# Minibinder variants against a DUF721 domain-containing protein

The target was a bacterial DUF721 domain-containing protein.

Target sequence: MSTPKPLAHYLQILLDERGLRTKLDEARVPEVAREVLGPAVIRRLDMLDFHNGELILRCHSPIWRIELRLRAEHIRHRINERFGREIIRAVSVL

Starting binder: NEEDLSEDERIALAKRRRRQRNLDFLAQLNKELSKVAKRKIAKEAREEGGGEAEAEAEAARQFAAFQRQIRAWQADLHERLVVLQ

Here is the predicted structure of the unmutated complex.
């Protein structure tokens, strides 16, 4: 009777299928974005969403929208660095 | 008509759509991971030798162990991707 293999073994086999790894990473983008932005920024957001390569930050404060737009490329880079690939292609501040 | 929605209604609609996308993804992920595990477990059980009935029993035991392991992981993903989003 063999010892059961750990879940990570089967997950690794699945993730070698690039499409499913990409989908898993994309589902995690909001969580990673919250970690990068931090609680001070997150409190200013009405919504944070990721879809079709676009990170969407909704903020009703005009001052914060300007600030976030100035940081947008830095934010994109920080998050993509965490994934080791260009998962976010654009950041939109609405 | 979405173009007539207030800003709050647009936000609520976007959040509902994201929740549904994450639910659909979790269902797909579970199906695909289970398929991979079942296939690999059956192959390894057959490679161990013994009779066909013995290989089937071993594969069933291994797959049951896999299903117990995945329950906690999937519950955590649901919490993080659906509930807390």
């Amino acid at each position: 009777m063999s010892t059961p293999k750990p879940l990570a073994h089967y997950l690794q086999i699945l993730l070698d299928e690039r499409g499913l790894r990409t989908k898993l990473d994309e589902a995690r983008v909001p969580e990673v974005a919250r970690e990068v932005l931090g609680p001070a920024v997150i409190r200013r957001l009405d919504m944070l969403d990721f879809h079709n390569g676009e990170l969407i930050l909704r903020c009703h404060s005009p001052i914060w929208r300007i600030e976030l737009r100035l940081r947008a490329e830095h934010i994109r880079h920080r998050i993509n660095e965490r994934f080791g690939r260009e998962i976010i292609r654009a950041v939109s501040v609405l | 008509n979405e173009e007539d929605l207030s800003e709050d209604e647009r936000i609520a609609l976007a959040k509902r759509r994201r929740r549904q996308r994450n639910l659909d993804f979790l269902a797909q992920l579970n199906k695909e991971l289970s398929k991979v595990a079942k296939r690999k477990i059956a192959k390894e059980a057959r490679e161990e030798g013994g009779g066909e009935a013995e290989a089937e029993a071993e594969a069933a035991r291994q797959f049951a162990a896999f299903q117990r392991q995945i329950r906690a992981w999937q519950a955590d993903l649901h919490e993080r991707l659906v509930v807390l989003q």

All structures and binding effects described here were computed, not measured.

## Step 1: F25I and L33M

Predicted binding after F25I and L33M deteriorated sharply relative to the starting design, which remained the reference, the best design so far. In the binder's first helix, Phe25 had rested against target Lys23, Leu24 and Ala27, and Leu33 against target Tyr10, Leu11 and Leu14. The variant could not be placed reliably. Both mutations preserved hydrophobicity, suggesting that shape mattered at one or both sites.

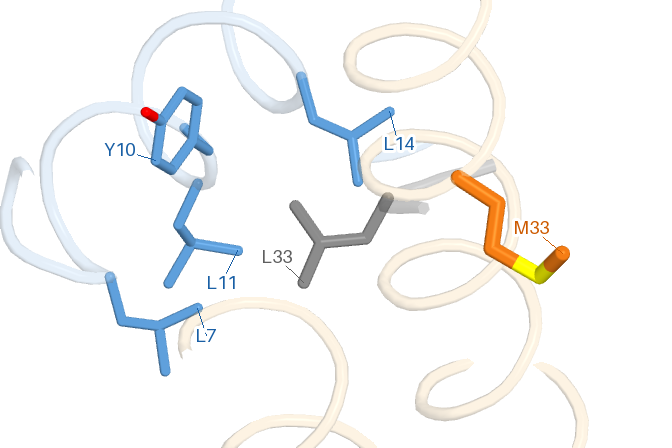
L33M overlaid on the earlier pose, with the old side chain gray, the new one orange, and target Leu7, Tyr10, Leu11 and Leu14 blue. In every panel, a dashed line is a polar contact in that particular model; the text counts only contacts that most of the models share.

## Step 2: R18L, L29A and R80M

For R18L, L29A and R80M, modelled binding was far lower, and the reference stood. Binder Arg18 had formed a salt bridge with target Asp49 and a hydrogen bond to the target's Leu48 backbone. Binder Arg80 had paired with target Glu31, whereas Leu29 only grazed the target. No dependable pose emerged, plausibly because nonpolar replacements cannot form salt bridges.

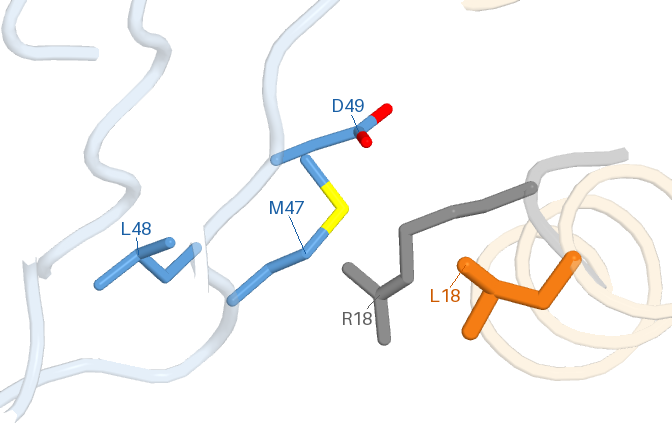
R18L overlaid on the earlier pose, beside target Met47, Leu48 and Asp49.

## Step 3: E44T and R61V

Carrying E44T and R61V, the binder was predicted to attach much less firmly, and neither mutation was kept. Binder Glu44 had paired with target Lys5, and binder Arg61 had lain against target Met1. The new pose was uncertain, but both replacements are short and β-branched, which may have cost reach and helix stability.

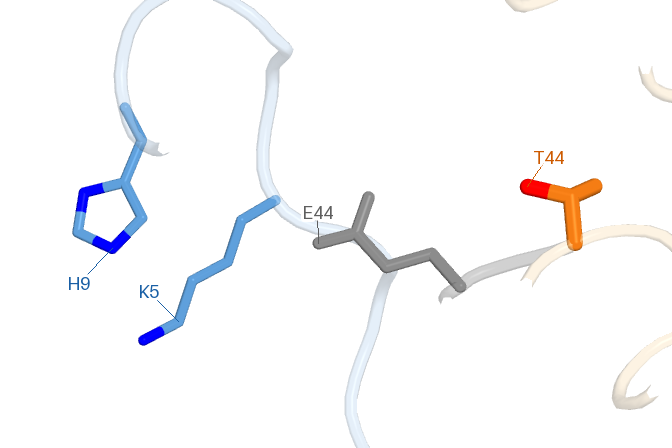
E44T with target Lys5 and His9.

## Step 4: E32K and Q69V

The E32K and Q69V mutations greatly reduced predicted affinity and were discarded. Binder Glu32 had touched target Leu20, while Gln69, in the binder's second helix, had met target Pro6 and hydrogen-bonded to the backbone of Lys5 and Leu7. A valine side chain cannot make those bonds, although without a trustworthy pose the charge reversal was equally suspect.

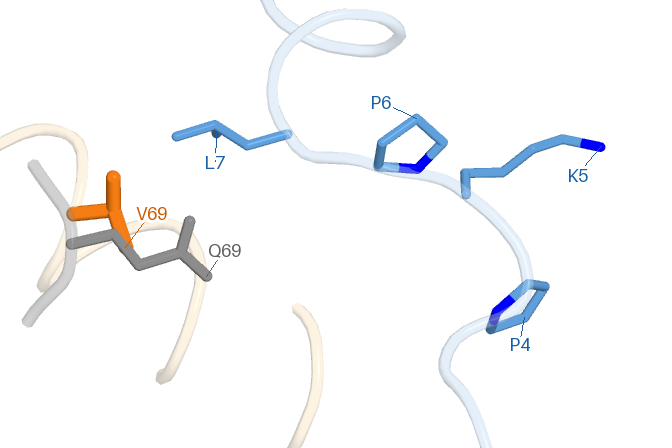
Q69V with target Pro4, Lys5, Pro6 and Leu7.

## Step 5: R18K, A37Q and K40V

Computed binding after R18K, A37Q and K40V deteriorated severely, leaving the reference unchanged. Binder Ala37 and Lys40 had both contacted target Tyr10, with Lys40 also reaching Ile13. The new contacts could not be established. Lysine retains the charge of binder Arg18 but lacks its broad hydrogen-bonding group, and glutamine may have crowded target Tyr10.

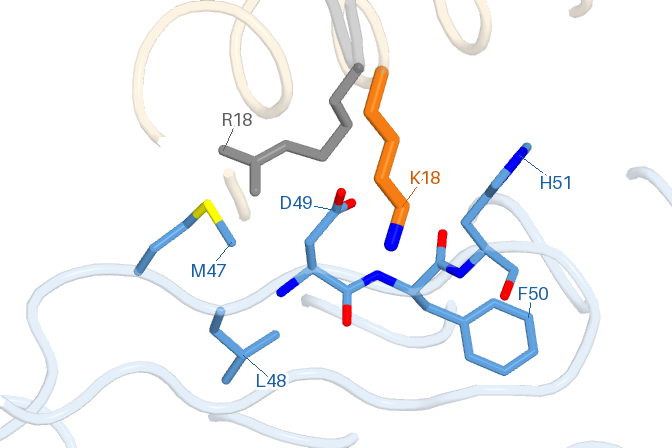
R18K overlaid on the earlier pose, beside target Met47 through His51.

## Step 6: R18K and E58V

For R18K with E58V, predicted binding was far lower, and the pair was dropped. Valine removed the binder side chain that had hydrogen-bonded to the backbone of target Ser2, and no clear pose remained. Charge alone may not suffice at binder position 18, although R18K was again not isolated.

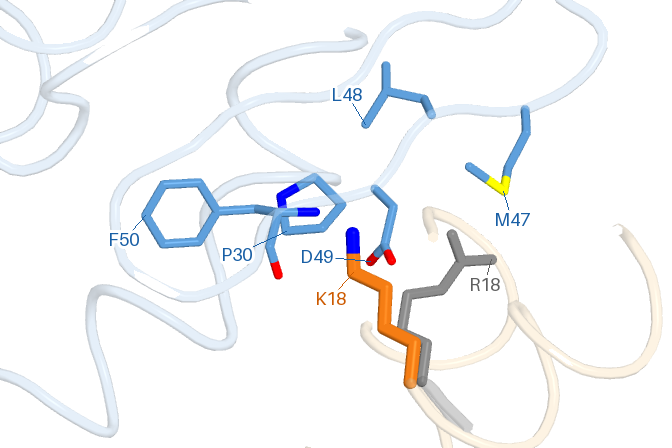
R18K overlaid on the earlier pose, beside target Pro30 and Met47 through Phe50.

## Step 7: R18M, F25L and Q85H

With R18M, F25L and Q85H, the binder was expected to attach much less firmly, so the reference held. Its terminal Gln85 had leaned on target Pro30, and its Phe25 on the helix around target Leu24. Methionine cannot replace arginine's salt bridge to target Asp49, but with three changes and an unsettled pose, that explanation remained tentative.

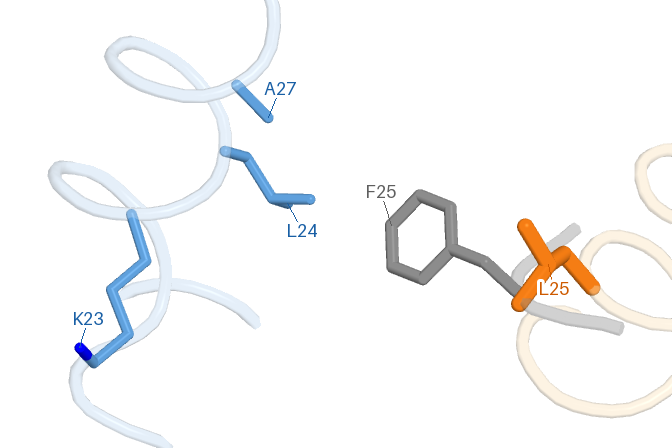
F25L with target Lys23, Leu24 and Ala27.

## Step 8: E7P and K40Q

The E7P and K40Q mutations strongly reduced computed affinity and were not retained. Binder Glu7 had formed a salt bridge with target Arg58, and binder Lys40 had lain along target Tyr10 and Ile13. The variant had no reliable placement. Proline removed the charge and may have disturbed the start of the helix, though K40Q could also have contributed.

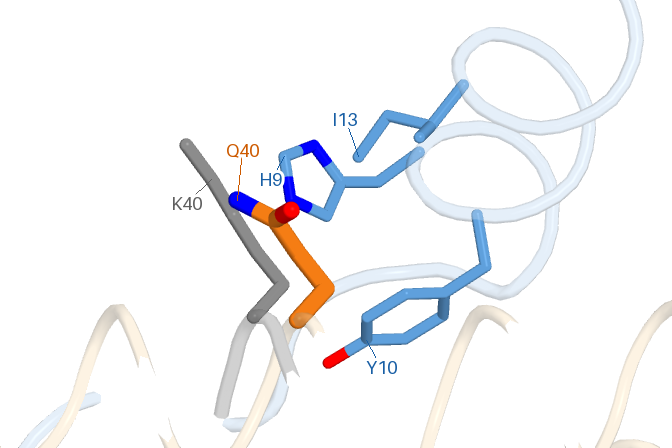
K40Q with target His9, Tyr10 and Ile13.

## Step 9: F25L, K40Y and Q62D

Predicted binding after F25L, K40Y and Q62D remained comparable, and the reference was kept. Binder Leu25 held target Lys23 and Leu24 but not Ala27, and binder Tyr40 touched Tyr10 but not Ile13. Binder Asp62 sat against target Pro4, whereas glutamine had bonded to the Ser2 backbone. Elsewhere, new packing on target Leu20 may have offset losses around Tyr10 and Pro4.

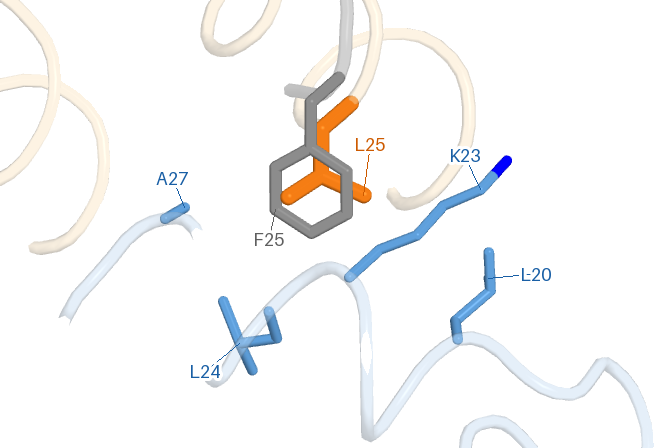
F25L with target Leu20, Lys23, Leu24 and Ala27.

## Step 10: R18A, K40L and R61E

For R18A, K40L and R61E, modelled binding was much lower, and the variant was set aside. The original side chains had engaged target Asp49, Tyr10 and Met1, respectively, and the new ones could not be located with confidence. Every variant lacking binder Arg18 had fared poorly, which suggested, without proving, a need for its polar contacts.

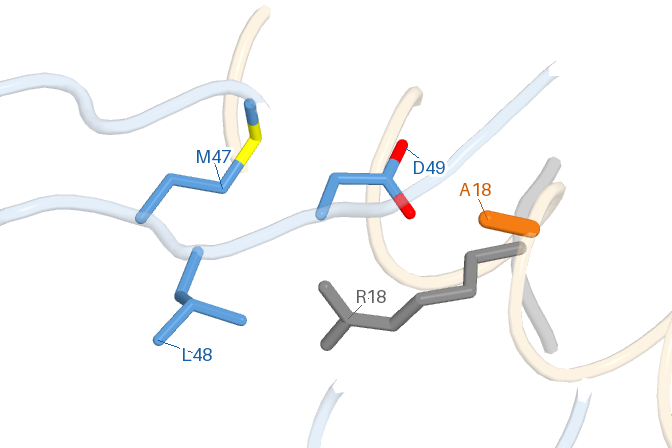
R18A overlaid on the earlier pose, beside target Met47, Leu48 and Asp49.

## Step 11: F66K

Carrying F66K alone, the binder was predicted to attach far less firmly, and Phe66 was retained. This second-helix ring had nestled against target Leu7 and Tyr10, and the lysine variant gave no convincing pose. Exchanging an aromatic surface for a charge probably left this hydrophobic patch without a suitable partner.

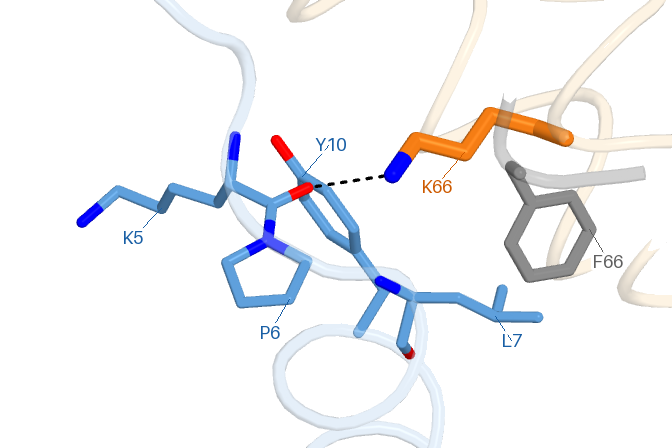
F66K with target Lys5, Pro6, Leu7 and Tyr10.

## Step 12: Q28E

The Q28E mutation was roughly neutral for predicted affinity and was not adopted. Binder Gln28 had made no steady contact, whereas Glu28 formed a salt bridge with target Lys23. Binder Lys40 meanwhile lost its packing on target Tyr10. Exposed ion pairs often add little because water already solvates both partners well, which may have applied here.

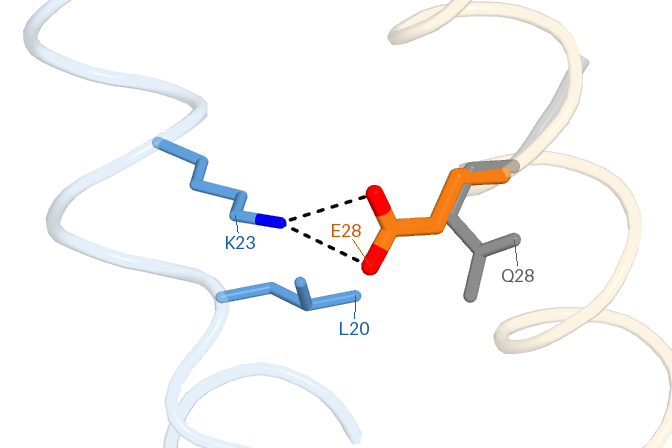
Q28E with target Leu20 and Lys23.

## Step 13: F25L

Computed binding after F25L alone improved, and this variant became the reference. Leucine kept the contacts with target Lys23 and Leu24 but gave up Ala27, while binder Leu29 gained packing on target Leu20. The smaller side chain may have let the helices settle together. The contacts explained this only partly, since packing on target Ile13 and hydrogen bonds to the Ser2 and Lys5 backbones were lost, and binder Arg39 approached the like-charged target Arg18.

The result suggested that the accompanying mutations had caused the decline in step 7 and masked a benefit in step 9.

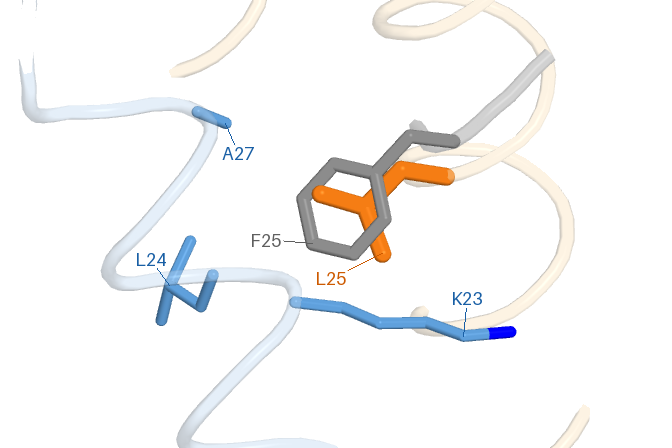
F25L with target Lys23, Leu24 and Ala27.

## Step 14: S34P and Q62N

For S34P and Q62N, predicted binding was far higher, and both joined F25L in the reference. Binder Asn62 rested on target Pro4, as Gln62 had in the preceding reference, and neither serine nor proline at position 34 steadily touched the target. Elsewhere, binder Arg18, Gln28 and Val36 gained packing on target Asp49, Leu20 and Leu14, respectively. Binder Leu29 left target Leu20, and binder Arg39 no longer lay close to target Arg18.

Proline can bend a helix and may have repositioned this one, but the local contacts did not explain the large gain, and neither mutation was tested alone.

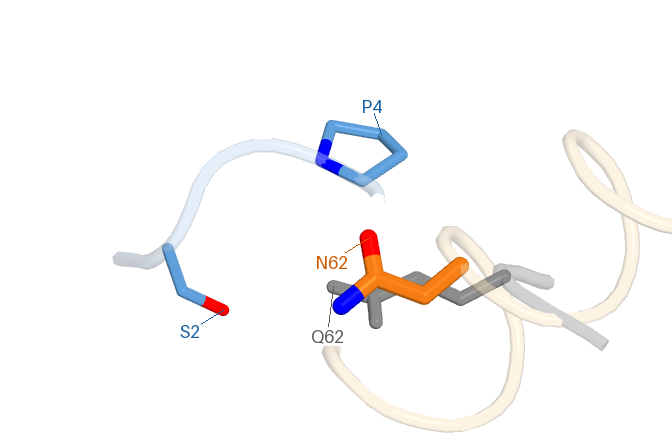
Q62N with target Ser2 and Pro4, the old binder overlaid on the new pose.

## Step 15: R10Q, K40E and I70F

Carrying R10Q, K40E and I70F, the binder was expected to attach more firmly, and all three entered the reference. Binder Arg10 had lacked a steady partner, whereas Gln10 hydrogen-bonded to target Arg58, perhaps because a neutral amide approaches arginine more readily. Binder Phe70 maintained the contact with target Leu7 using a larger side chain. Binder Glu40, like the lysine it replaced, lay against target Tyr10 and Ile13, but near the like-charged Glu17.

Binder Glu44 also gained packing on target Tyr10, while binder Arg18 lost packing on Asp49 and binder Glu7 neared the acidic target Asp46. No single mutation could be credited.

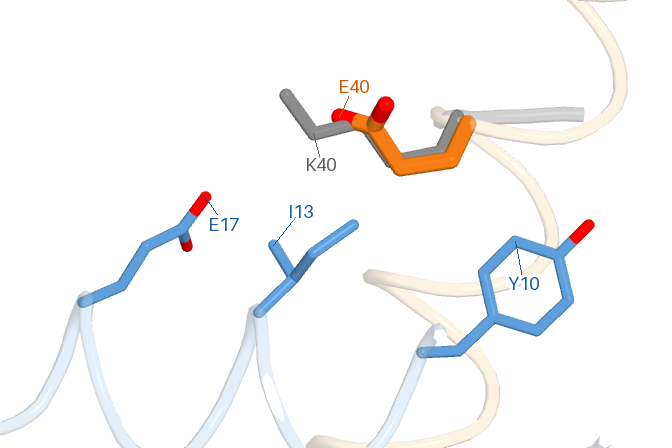
K40E with target Tyr10, Ile13 and Glu17.

## Step 16: N22M and A37V

The N22M and A37V mutations greatly reduced modelled affinity and were rejected. Binder position 22 only brushed target Ala27 before and after, and Val37 touched target Tyr10 as alanine had. However, binder Glu44 and Phe66 lost their packing on Tyr10, as did binder Ile11 on target Arg58. A salt bridge from binder Arg21 to target Asp49 and contact between binder Leu29 and target Leu14 did not compensate. The bulkier valine may have crowded Tyr10, although N22M could not be excluded.

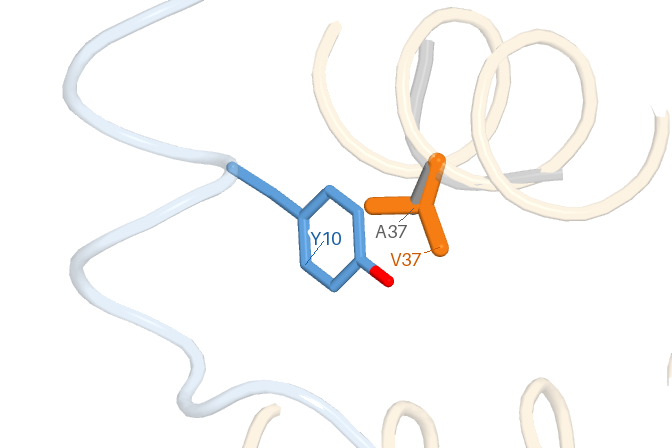
A37V with target Tyr10, the old binder overlaid on the new pose.

## The resulting design and what the predictions favored

The best design came from step 15 and carried R10Q, F25L, S34P, K40E, Q62N and I70F. It was predicted to bind far better than the start, with a confidently modelled interface.

Final binder: NEEDLSEDEQIALAKRRRRQRNLDLLAQLNKELPKVAKREIAKEAREEGGGEAEAEAEAARNFAAFQRQFRAWQADLHERLVVLQ

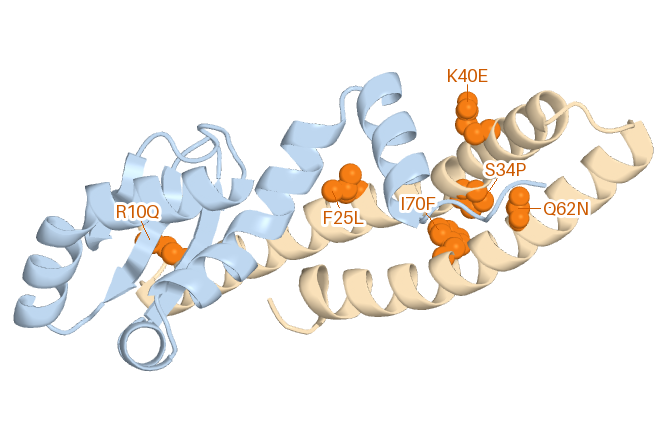
The whole final complex, with the target pale blue, the binder pale orange and side chains that differ from the start as orange spheres.

The predictions favored a hydrophobic core in which binder Leu33, Val36, Ala37, Ile41, Phe66, Phe70 and Trp73 covered target Leu7, Tyr10, Leu11, Ile13 and Leu14. At binder position 25, leucine was preferred to phenylalanine against target Lys23 and Leu24. Pro34 with Asn62, and Gln10 with Glu40 and Phe70, were supported only as groups.

Around the core, the favored design supplied complementary charges: binder Glu7, Arg18, Glu32, Arg39, Glu44 and Arg80 paired with target Arg58, Asp49, Arg18, Glu17, Lys5 and Glu31, respectively. The polar side chains of binder Glu58, Asn62 and Gln69 hydrogen-bonded to the target's N-terminal segment.

The predictions argued most directly against lysine in place of binder Phe66. With less certainty, because the mutations came in combination, they disfavored replacing binder Arg18, enlarging Ala37, or introducing β-branched side chains at positions 25, 44, 58, 61 and 69. An extra salt bridge from binder position 28 brought no predicted benefit.